Designing a nanobody against a plasmid stabilization protein

A surface that mixes hydrophobic, polar and charged side chains poses a chemical problem: a binder must displace water from the greasy parts without leaving charges buried and unpaired. The site here, formed by helices and an N-terminal loop of a plasmid stabilization protein from unclassified Acidobacteriota, was such a surface.

Target sequence: MNVSEPASLELTEAVRWYEERRPGWGSRLFDSVTDALTLIEAYSEIGSVRQGPFSARQFRVRGFPYVIVYRVRSDDIYVVAVAHTSRRPGYWSHRD

Starting nanobody (VHH): QVQLVESGGGLVQAGGSLRLSCAASGFKFILDAQGWYRQAPGKEREFVAAIVPLLDRTYYADSVKGRFTISRDNAKNTVYLQMNSLKPEDTAVYYCAVIRFRRPPDLSSALYWGQGTQVTVSS

Predicted complex (target, then binder):
């Protein structure tokens, strides 16, 4: 599994934002994201297929307003975004 | 290209201390943990310690808990391993690694390796 740099930055910003507001909540978000990534790695088709020009899938982060946007590639799983649900749908669609 | 450069190894008497450093270049480790593995002569490479940068969350092998401390300088992208109360059994080549953020880290979780630095603890 490979996590893109934009997705890494999105997660970093989210973790910092929650931790600054309430100690321990950034840690909870991180754990919920890693649980989601573990499930995606074990069950690559667990996420819902998105409408669009490439086979992106979405999987919800439990307990937080985030989704994991990922593609199943021939040799790996590629995480495109850690997207807040309030963001424009498909804002990450230009990402490789 | 990703490079991990270890330093600080050497020879020390039992009960002594060493501090290892691992400077990273060629990437930004926002998500992945950084840590240390070691390999003694004739043995398999084993996990020692890791730190998750986002959380300052640390992990230690049972054999080093209470004696070793891992820390990170985010500005320098450098990880340190402070090794105290060293024993002859700690003699090994110590490898810096970038580790997938998953727990517990194992050898298959390592994405990148350093060249290694020798630590020798004499009795």
């Amino acid at each position: 599994m490979n996590v893109s740099e934009p997705a890494s930055l999105e997660l970093t910003e989210a973790v910092r934002w929650y931790e600054e507001r309430r100690p321990g909540w950034g840690s909870r978000l991180f754990d919920s994201v890693t649980d989601a990534l573990t499930l995606i790695e074990a069950y690559s088709e667990i996420g819902s297929v998105r409408q669009g020009p490439f086979s992106a899938r979405q999987f919800r982060v439990r307990g937080f307003p985030y989704v994991i946007v990922y593609r199943v590639r021939s040799d790996d799983i590629y995480v495109v975004a850690v997207a807040h649900t309030s963001r424009r749908p498909g804002y990450w669609s230009h990402r490789d | 290209q990703v490079q991990l450069v270890e330093s600080g190894g050497g020879l020390v008497q039992a009960g002594g201390s060493l501090r290892l450093s691992c400077a990273a270049s060629g990437f930004k480790f926002i998500l992945d943990a950084q840590g240390w593995y070691r390999q003694a002569p004739g043995k398999e490479r084993e996990f020692v310690a890791a730190i998750v940068p986002l959380l300052d969350r640390t992990y230690y092998a049972d054999s080093v808990k209470g004696r070793f401390t891992i820390s990170r300088d985010n500005a320098k992208n450098t990880v340190y391993l402070q090794m105290n109360s060293l024993k002859p059994e700690d003699t090994a080549v110590y490898y810096c690694a970038v580790i997938r953020f998953r727990r517990p880290p194992d050898l298959s979780s390592a994405l990148y390796w350093g060249q290694g630095t020798q630590v020798t603890v004499s009795s």

Residues were numbered sequentially along each chain, not by an antibody scheme, and all changes were in the binder. Structures and binding outcomes alike were computed, not measured in the laboratory. Each round modified the current lead, initially the starting nanobody.

1. The change p.Leu54Thr replaced a CDR2 leucine that lay against target Thr12 and Phe30. In predicted binding, the advantage went to the current lead. The variant could not be placed reliably on the target, so any loss of hydrophobic contact from the shorter, more polar threonine was only an inference.

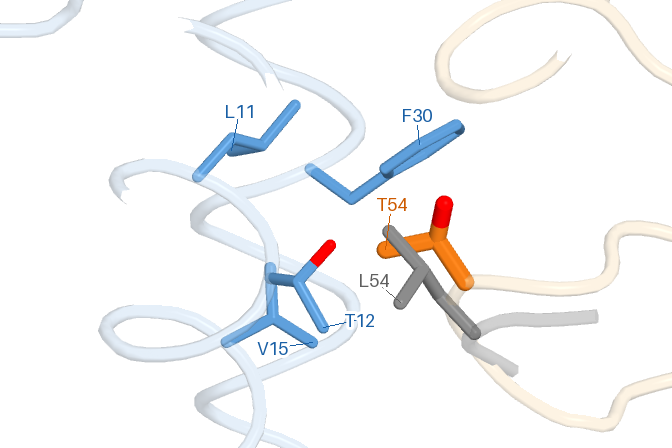
The change p.Leu54Thr near target Leu11, Thr12, Val15 and Phe30, with the old side chain gray, the new one orange and target residues blue. Each close-up shows one of several predicted models, with close polar atoms joined by dashes; the discussion ignores those that don't recur across predictions.

2. In p.Arg57Thr + p.Phe101Leu, the CDR2 arginine had made a hydrogen bond to target Ser27 and a salt bridge to target Asp31, while the CDR3 phenylalanine had touched target Thr34 and Leu37. Introducing the pair was predicted to lower binding. No dependable binding geometry emerged. Losing the salt bridge was a plausible cause, but the two changes could not be separated.

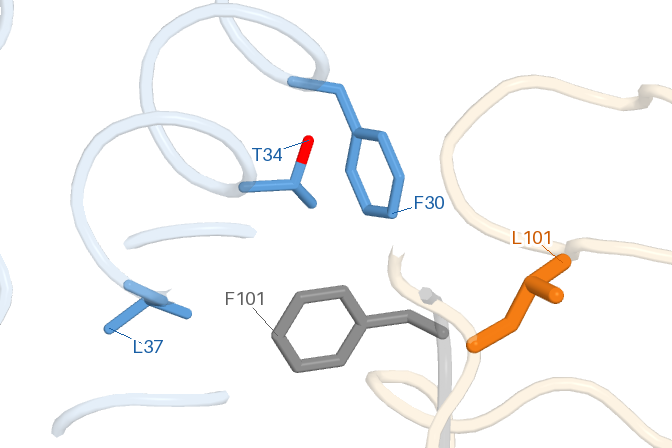
The change p.Phe101Leu near target Phe30, Thr34 and Leu37, overlaid on the earlier pose.

3. The change p.Leu55Met altered a CDR2 residue resting on target Ser27 and Phe30. It was expected to leave the strength of the complex about the same, and was not kept. Methionine retained both contacts and reached target Val15. Binder Leu54 also met target Leu11, and binder Arg103 paired with target Asp31 and Asp35. The flexibility of methionine may have offset these gains.

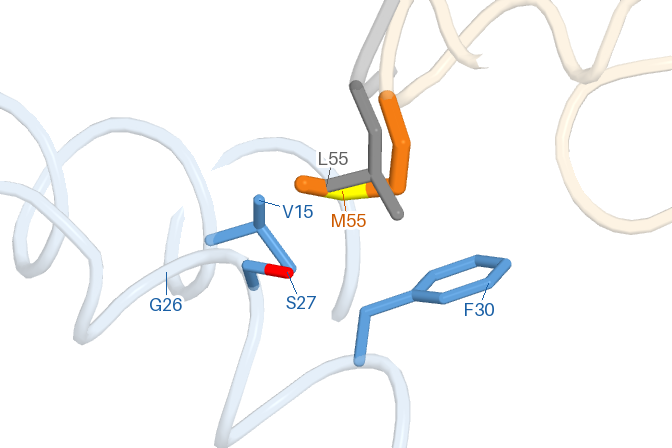
The change p.Leu55Met beside target Val15, Gly26, Ser27 and Phe30.

4. The change p.Arg57Lys exchanged the partner of target Ser27 and Asp31 for another cation. Predicted affinity worsened, and the variant's placement was uncertain. Positive charge alone was apparently insufficient: the longer reach and flat guanidinium group of arginine probably let it serve both target residues at once.

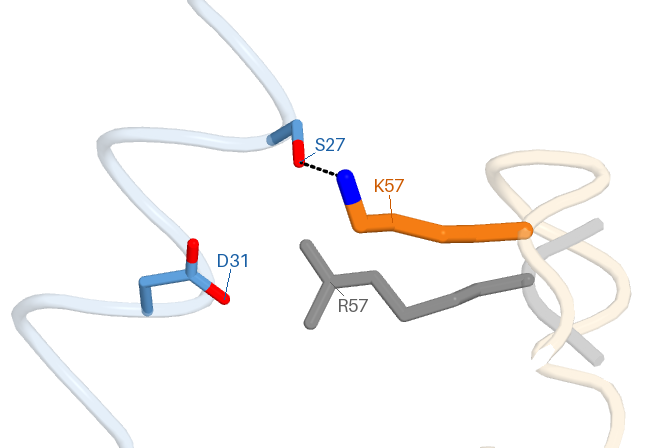
The change p.Arg57Lys beside target Ser27 and Asp31.

5. In CDR1, p.Leu31Ile replaced a leucine touching target Val3 and Leu11. It was predicted to benefit binding, and the variant became the current lead. Isoleucine kept target Val3 and traded Leu11 for Phe30. Binder Ile30 gained target Ser8 and binder Arg103 formed a salt bridge with target Asp31, although binder Arg100 let go of target Met1. Moving the side-chain branch toward the backbone may have reseated the loops.

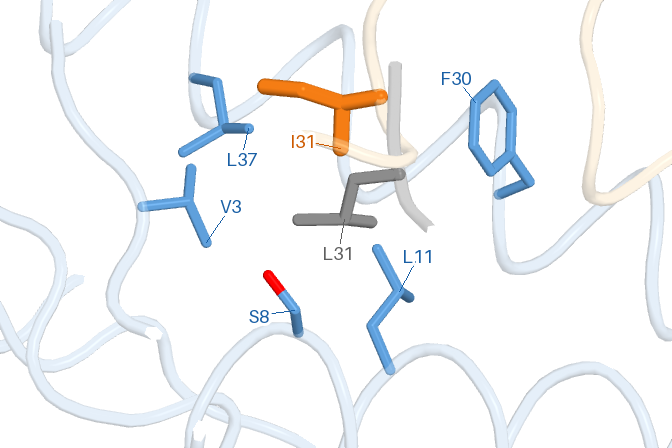
The change p.Leu31Ile among target Val3, Ser8, Leu11, Phe30 and Leu37.

6. The change p.Leu54Thr was tried on this lead, where the leucine contacted target Thr12, Val15 and Phe30. With it introduced, computed affinity fell. Threonine held target Val15 and Phe30 but not Thr12, and binder Lys28 lost its salt bridge to target Glu5. In this background, nothing seemed to compensate for the smaller side chain.

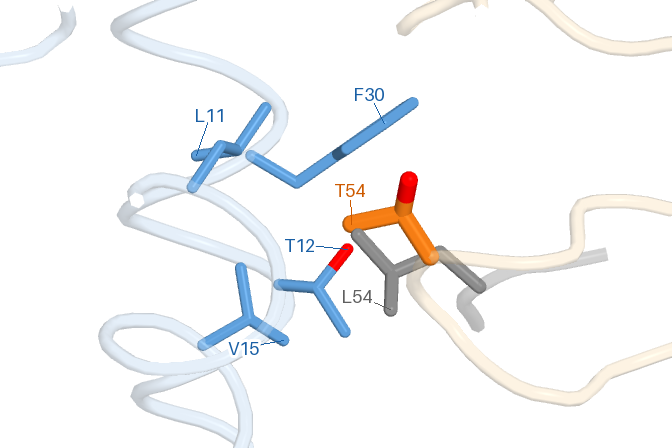
The change p.Leu54Thr with target Leu11, Thr12, Val15 and Phe30.

7. In CDR3, p.Arg103Tyr removed an arginine that lay along target Asp31 and formed salt bridges with it and target Asp35. The binding prediction favored the current lead by a wide margin. The modelled complex was too uncertain to interpret, but a neutral aromatic ring was presumably a poor substitute for a cation between carboxylates.

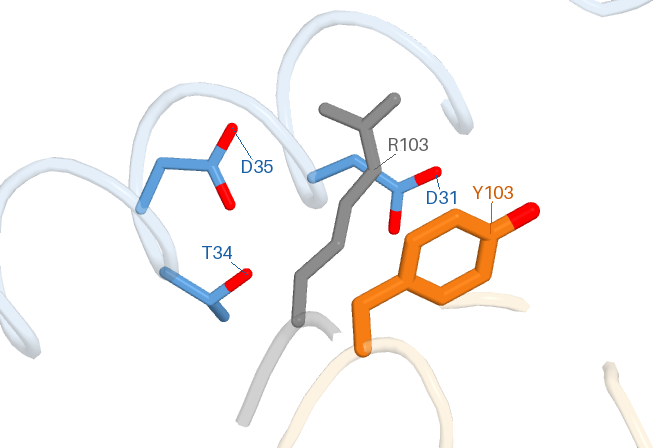
The change p.Arg103Tyr near target Asp31, Thr34 and Asp35, overlaid on the earlier pose.

8. The change p.Arg103Asp reversed the charge of that same partner of target Asp31 and Asp35. Introducing it was predicted to lower binding greatly, and no reliable arrangement was found. Repulsion may have contributed, but neutral tyrosine had also fared badly, so the missing arginine interactions were the simpler explanation.

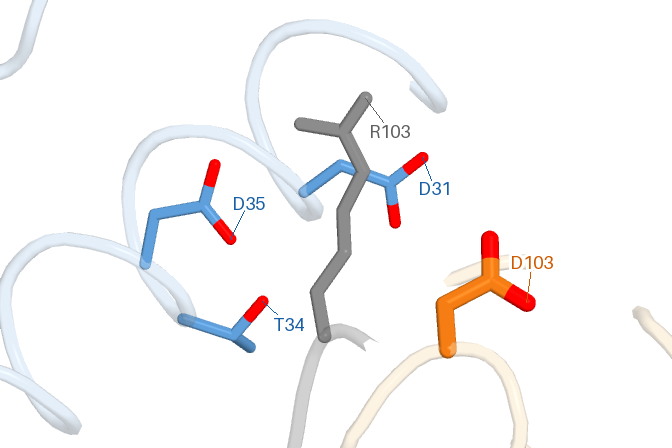
The change p.Arg103Asp near target Asp31, Thr34 and Asp35, overlaid on the earlier pose.

9. The combination p.Ile30Ala + p.Leu55Val + p.Phe101Tyr spanned all three CDRs. The isoleucine had touched target Ser8, the leucine target Ser27 and Phe30, and the phenylalanine target Phe30 and Thr34. The set was expected to strengthen the complex and was carried forward. Alanine contacted target Ser8 and Leu11, valine kept only target Phe30, and tyrosine retained its predecessor's partners. Binder Lys28 parted from target Glu5. Smaller side chains perhaps allowed a closer approach, though no single change could be credited.

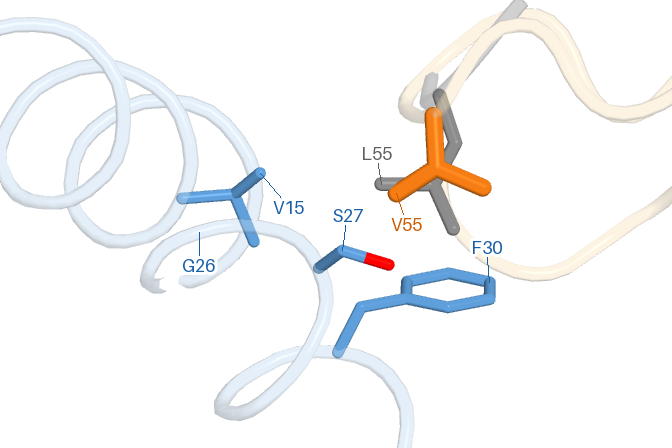
The change p.Leu55Val beside target Val15, Gly26, Ser27 and Phe30.

10. In p.Leu54Phe + p.Arg100Gln + p.Arg103His, the leucine had covered target Thr12, Val15 and Phe30. Binder Arg100 had touched target Met1 and paired with target Glu41, while binder Arg103 had bridged target Asp31 and Asp35. Predicted affinity worsened sharply, leaving no trustworthy contacts to read. Rounds 7 and 8 made the loss of binder Arg103 a likely contributor, since histidine is mostly uncharged at neutral pH, but the other changes may have mattered too.

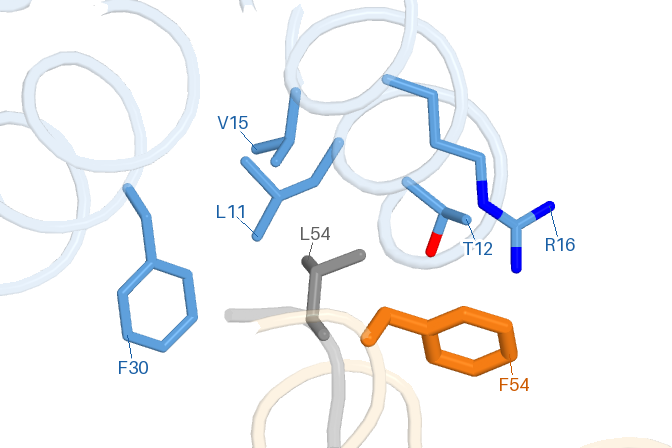
The change p.Leu54Phe near target Leu11, Thr12, Val15, Arg16 and Phe30, overlaid on the earlier pose.

11. The change p.Leu54Thr was now made alongside the round 9 substitutions, with the leucine still against target Thr12, Val15 and Phe30. It was predicted to benefit binding and joined the current lead. Threonine touched target Val15 and Phe30 as in round 6, but here binder Lys28 regained target Glu5 and binder Ile31 reached target Thr34. Its own contacts did not explain the reversal. The altered background, perhaps the neighboring binder Val55, had apparently changed what fitted.

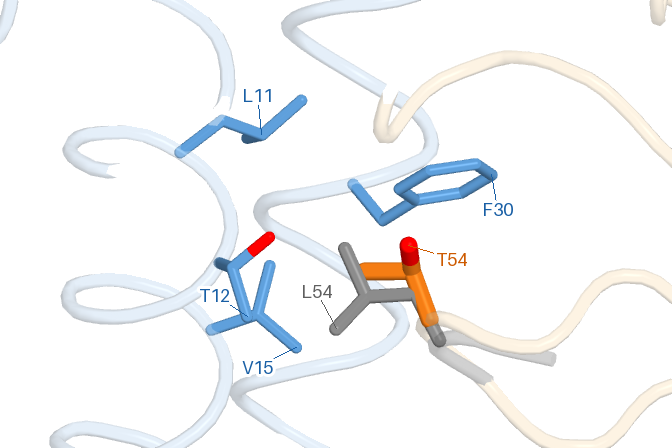
The change p.Leu54Thr beside target Leu11, Thr12, Val15 and Phe30.

12. The change p.Val52Asn replaced a CDR2 valine seated against target Phe30. With it introduced, modelled affinity fell. Asparagine only grazed the ring, and hydrogen bonds from binder Arg57 to target Ser27 and from binder Arg100 to the target Met1 backbone disappeared. An amide, costly to strip of water, probably suited this aromatic surface less well than a hydrocarbon.

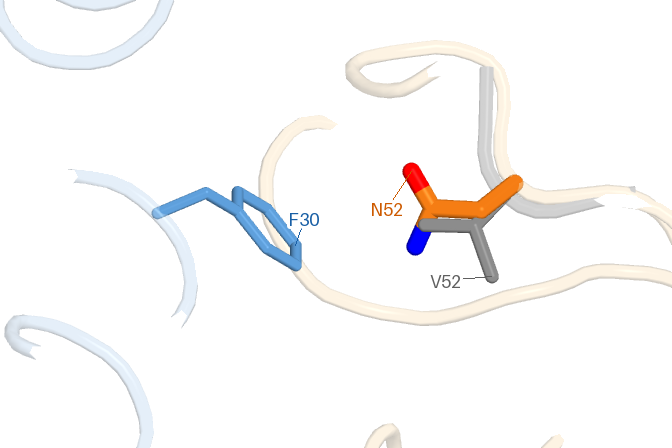
The change p.Val52Asn beside target Phe30.

13. In p.Ile31Gly + p.Tyr101Leu, the isoleucine had contacted target Phe30, Thr34 and Leu37, and the tyrosine target Phe30. The variant had a large advantage in predicted binding and became the current lead. Glycine merely brushed target Leu11 and Phe30, while leucine stayed on target Phe30. Binder Phe27 settled onto target Ser4, Glu5 and Ser8, as binder Lys28 lost its salt bridge and binder Ala30 its packing against target Ser8. Reduced bulk or the backbone freedom of glycine may have let CDR1 rearrange, but neither change was tested alone.

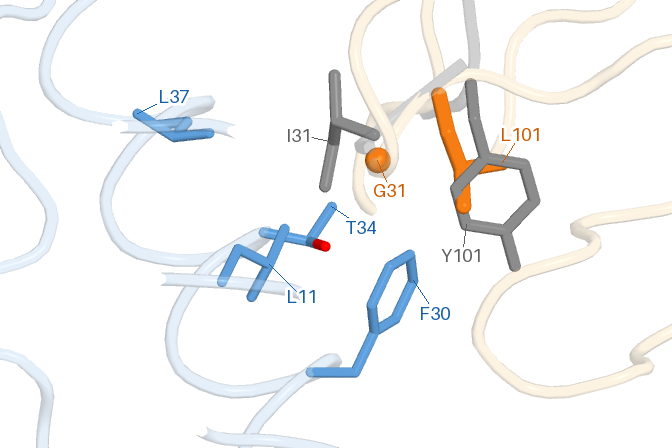
The changes p.Ile31Gly + p.Tyr101Leu among target Leu11, Phe30, Thr34 and Leu37.

14. In p.Phe29Thr + p.Arg100Ile + p.Arg102Lys, the CDR1 phenylalanine had nestled among target Val3, Ser8, Leu11 and Leu37. Binder Arg100 had donated a hydrogen bond to the target Met1 backbone, and binder Arg102 had paired with target Glu41. Introducing the set was predicted to lower binding greatly. The binder's position became uncertain. Removing the ring from its hydrophobic patch was one likely cost, inseparable here from those of replacing the arginines.

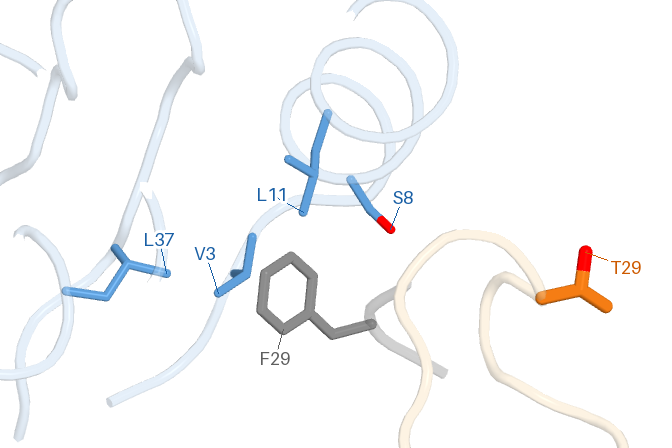
The change p.Phe29Thr near target Val3, Ser8, Leu11 and Leu37, overlaid on the earlier pose.

15. The change p.Phe27Asp replaced the CDR1 ring lying across target Val3, Ser4, Glu5 and Ser8. It was expected to weaken the complex. Aspartate gave up that packing and brought a negative charge close to target Glu5, so lost contact and repulsion probably acted together.

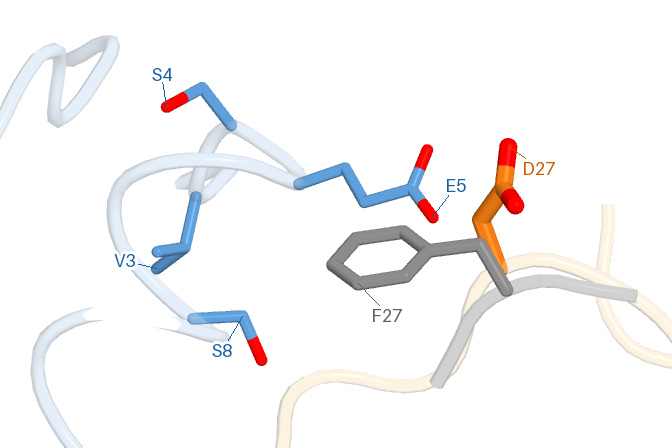
The change p.Phe27Asp beside target Val3, Ser4, Glu5 and Ser8.

16. The pair p.Phe29Asn + p.Arg102Thr altered the ring among target Val3, Ser8, Leu11 and Leu37 and the salt-bridge partner of target Glu41. Computed affinity worsened markedly. The binder shifted: asparagine formed hydrogen bonds with target Ser8 and Thr12 and touched target Leu9, while threonine met target Val3. Binder Arg57 and Arg100 found new packing, but binder Phe27 left target Ser4, Glu5 and Ser8. The new contacts apparently could not repay the combined loss of aromatic packing and a salt bridge.

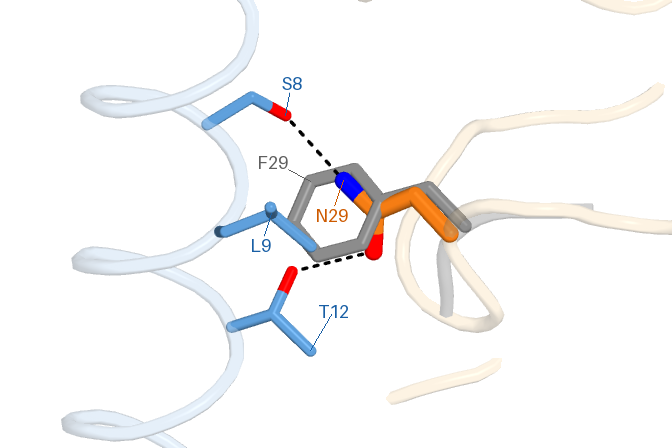
The change p.Phe29Asn near target Ser8, Leu9 and Thr12, with the earlier binder overlaid on the variant's pose.

17. The change p.Phe29Met altered only the residue facing target Val3, Ser8, Leu11 and Leu37. Relative to the current lead, it was predicted to be highly detrimental to binding. No convincing bound arrangement resulted. Because methionine is also hydrophobic, the patch probably favored the breadth and rigidity of the ring.

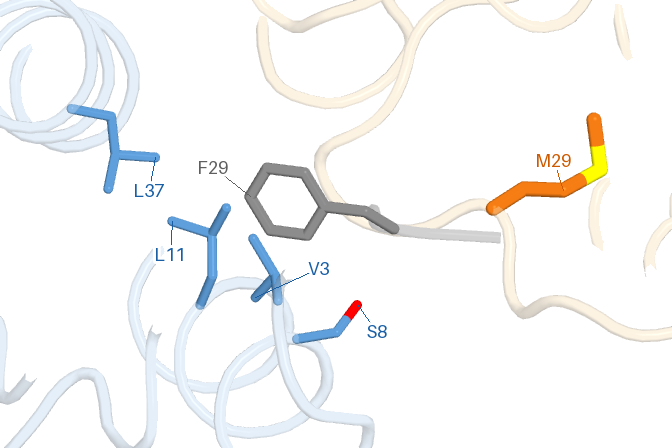
The change p.Phe29Met near target Val3, Ser8, Leu11 and Leu37, overlaid on the earlier pose.

The best design overall came from round 13 and was predicted to bind far better than the starting nanobody. It carried p.Ile30Ala + p.Leu31Gly + p.Leu54Thr + p.Leu55Val + p.Phe101Leu.

Final sequence: QVQLVESGGGLVQAGGSLRLSCAASGFKFAGDAQGWYRQAPGKEREFVAAIVPTVDRTYYADSVKGRFTISRDNAKNTVYLQMNSLKPEDTAVYYCAVIRLRRPPDLSSALYWGQGTQVTVSS

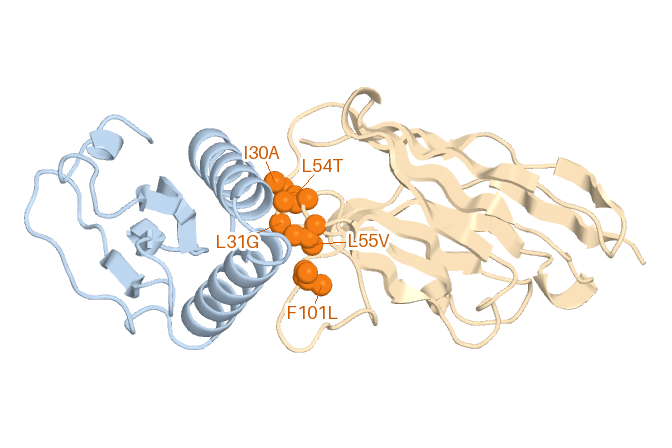
The final complex, with the target pale blue, the binder pale orange and side chains that differ from the start as orange spheres.

Taken together, the predictions favored well-fitted hydrophobic contacts flanked by arginines. In CDR1, they favored phenylalanine at binder position 29, against target Val3, Leu11 and Leu37, and at position 27, across the target's N-terminal residues. Around target Phe30, they favored the modest side chains of binder Val52, Thr54, Val55 and Leu101, although threonine helped only after other positions had changed. Small residues at binder positions 30 and 31 were favored within combinations, with the Ala30 backbone hydrogen-bonded to target Ser8.

At the acidic edge, the predictions favored arginine at binder position 57 for target Ser27 and Asp31, and especially at position 103 for target Asp31 and Asp35. Binder Arg100 and Arg102 engaged target Met1 and Glu41 respectively, but were never changed alone. The things to avoid, by these predictions, were replacing the ring at binder position 29, an amide at 52, a carboxylate at 27 or 103, and giving up arginine at 103 or at 57, where even lysine fell short.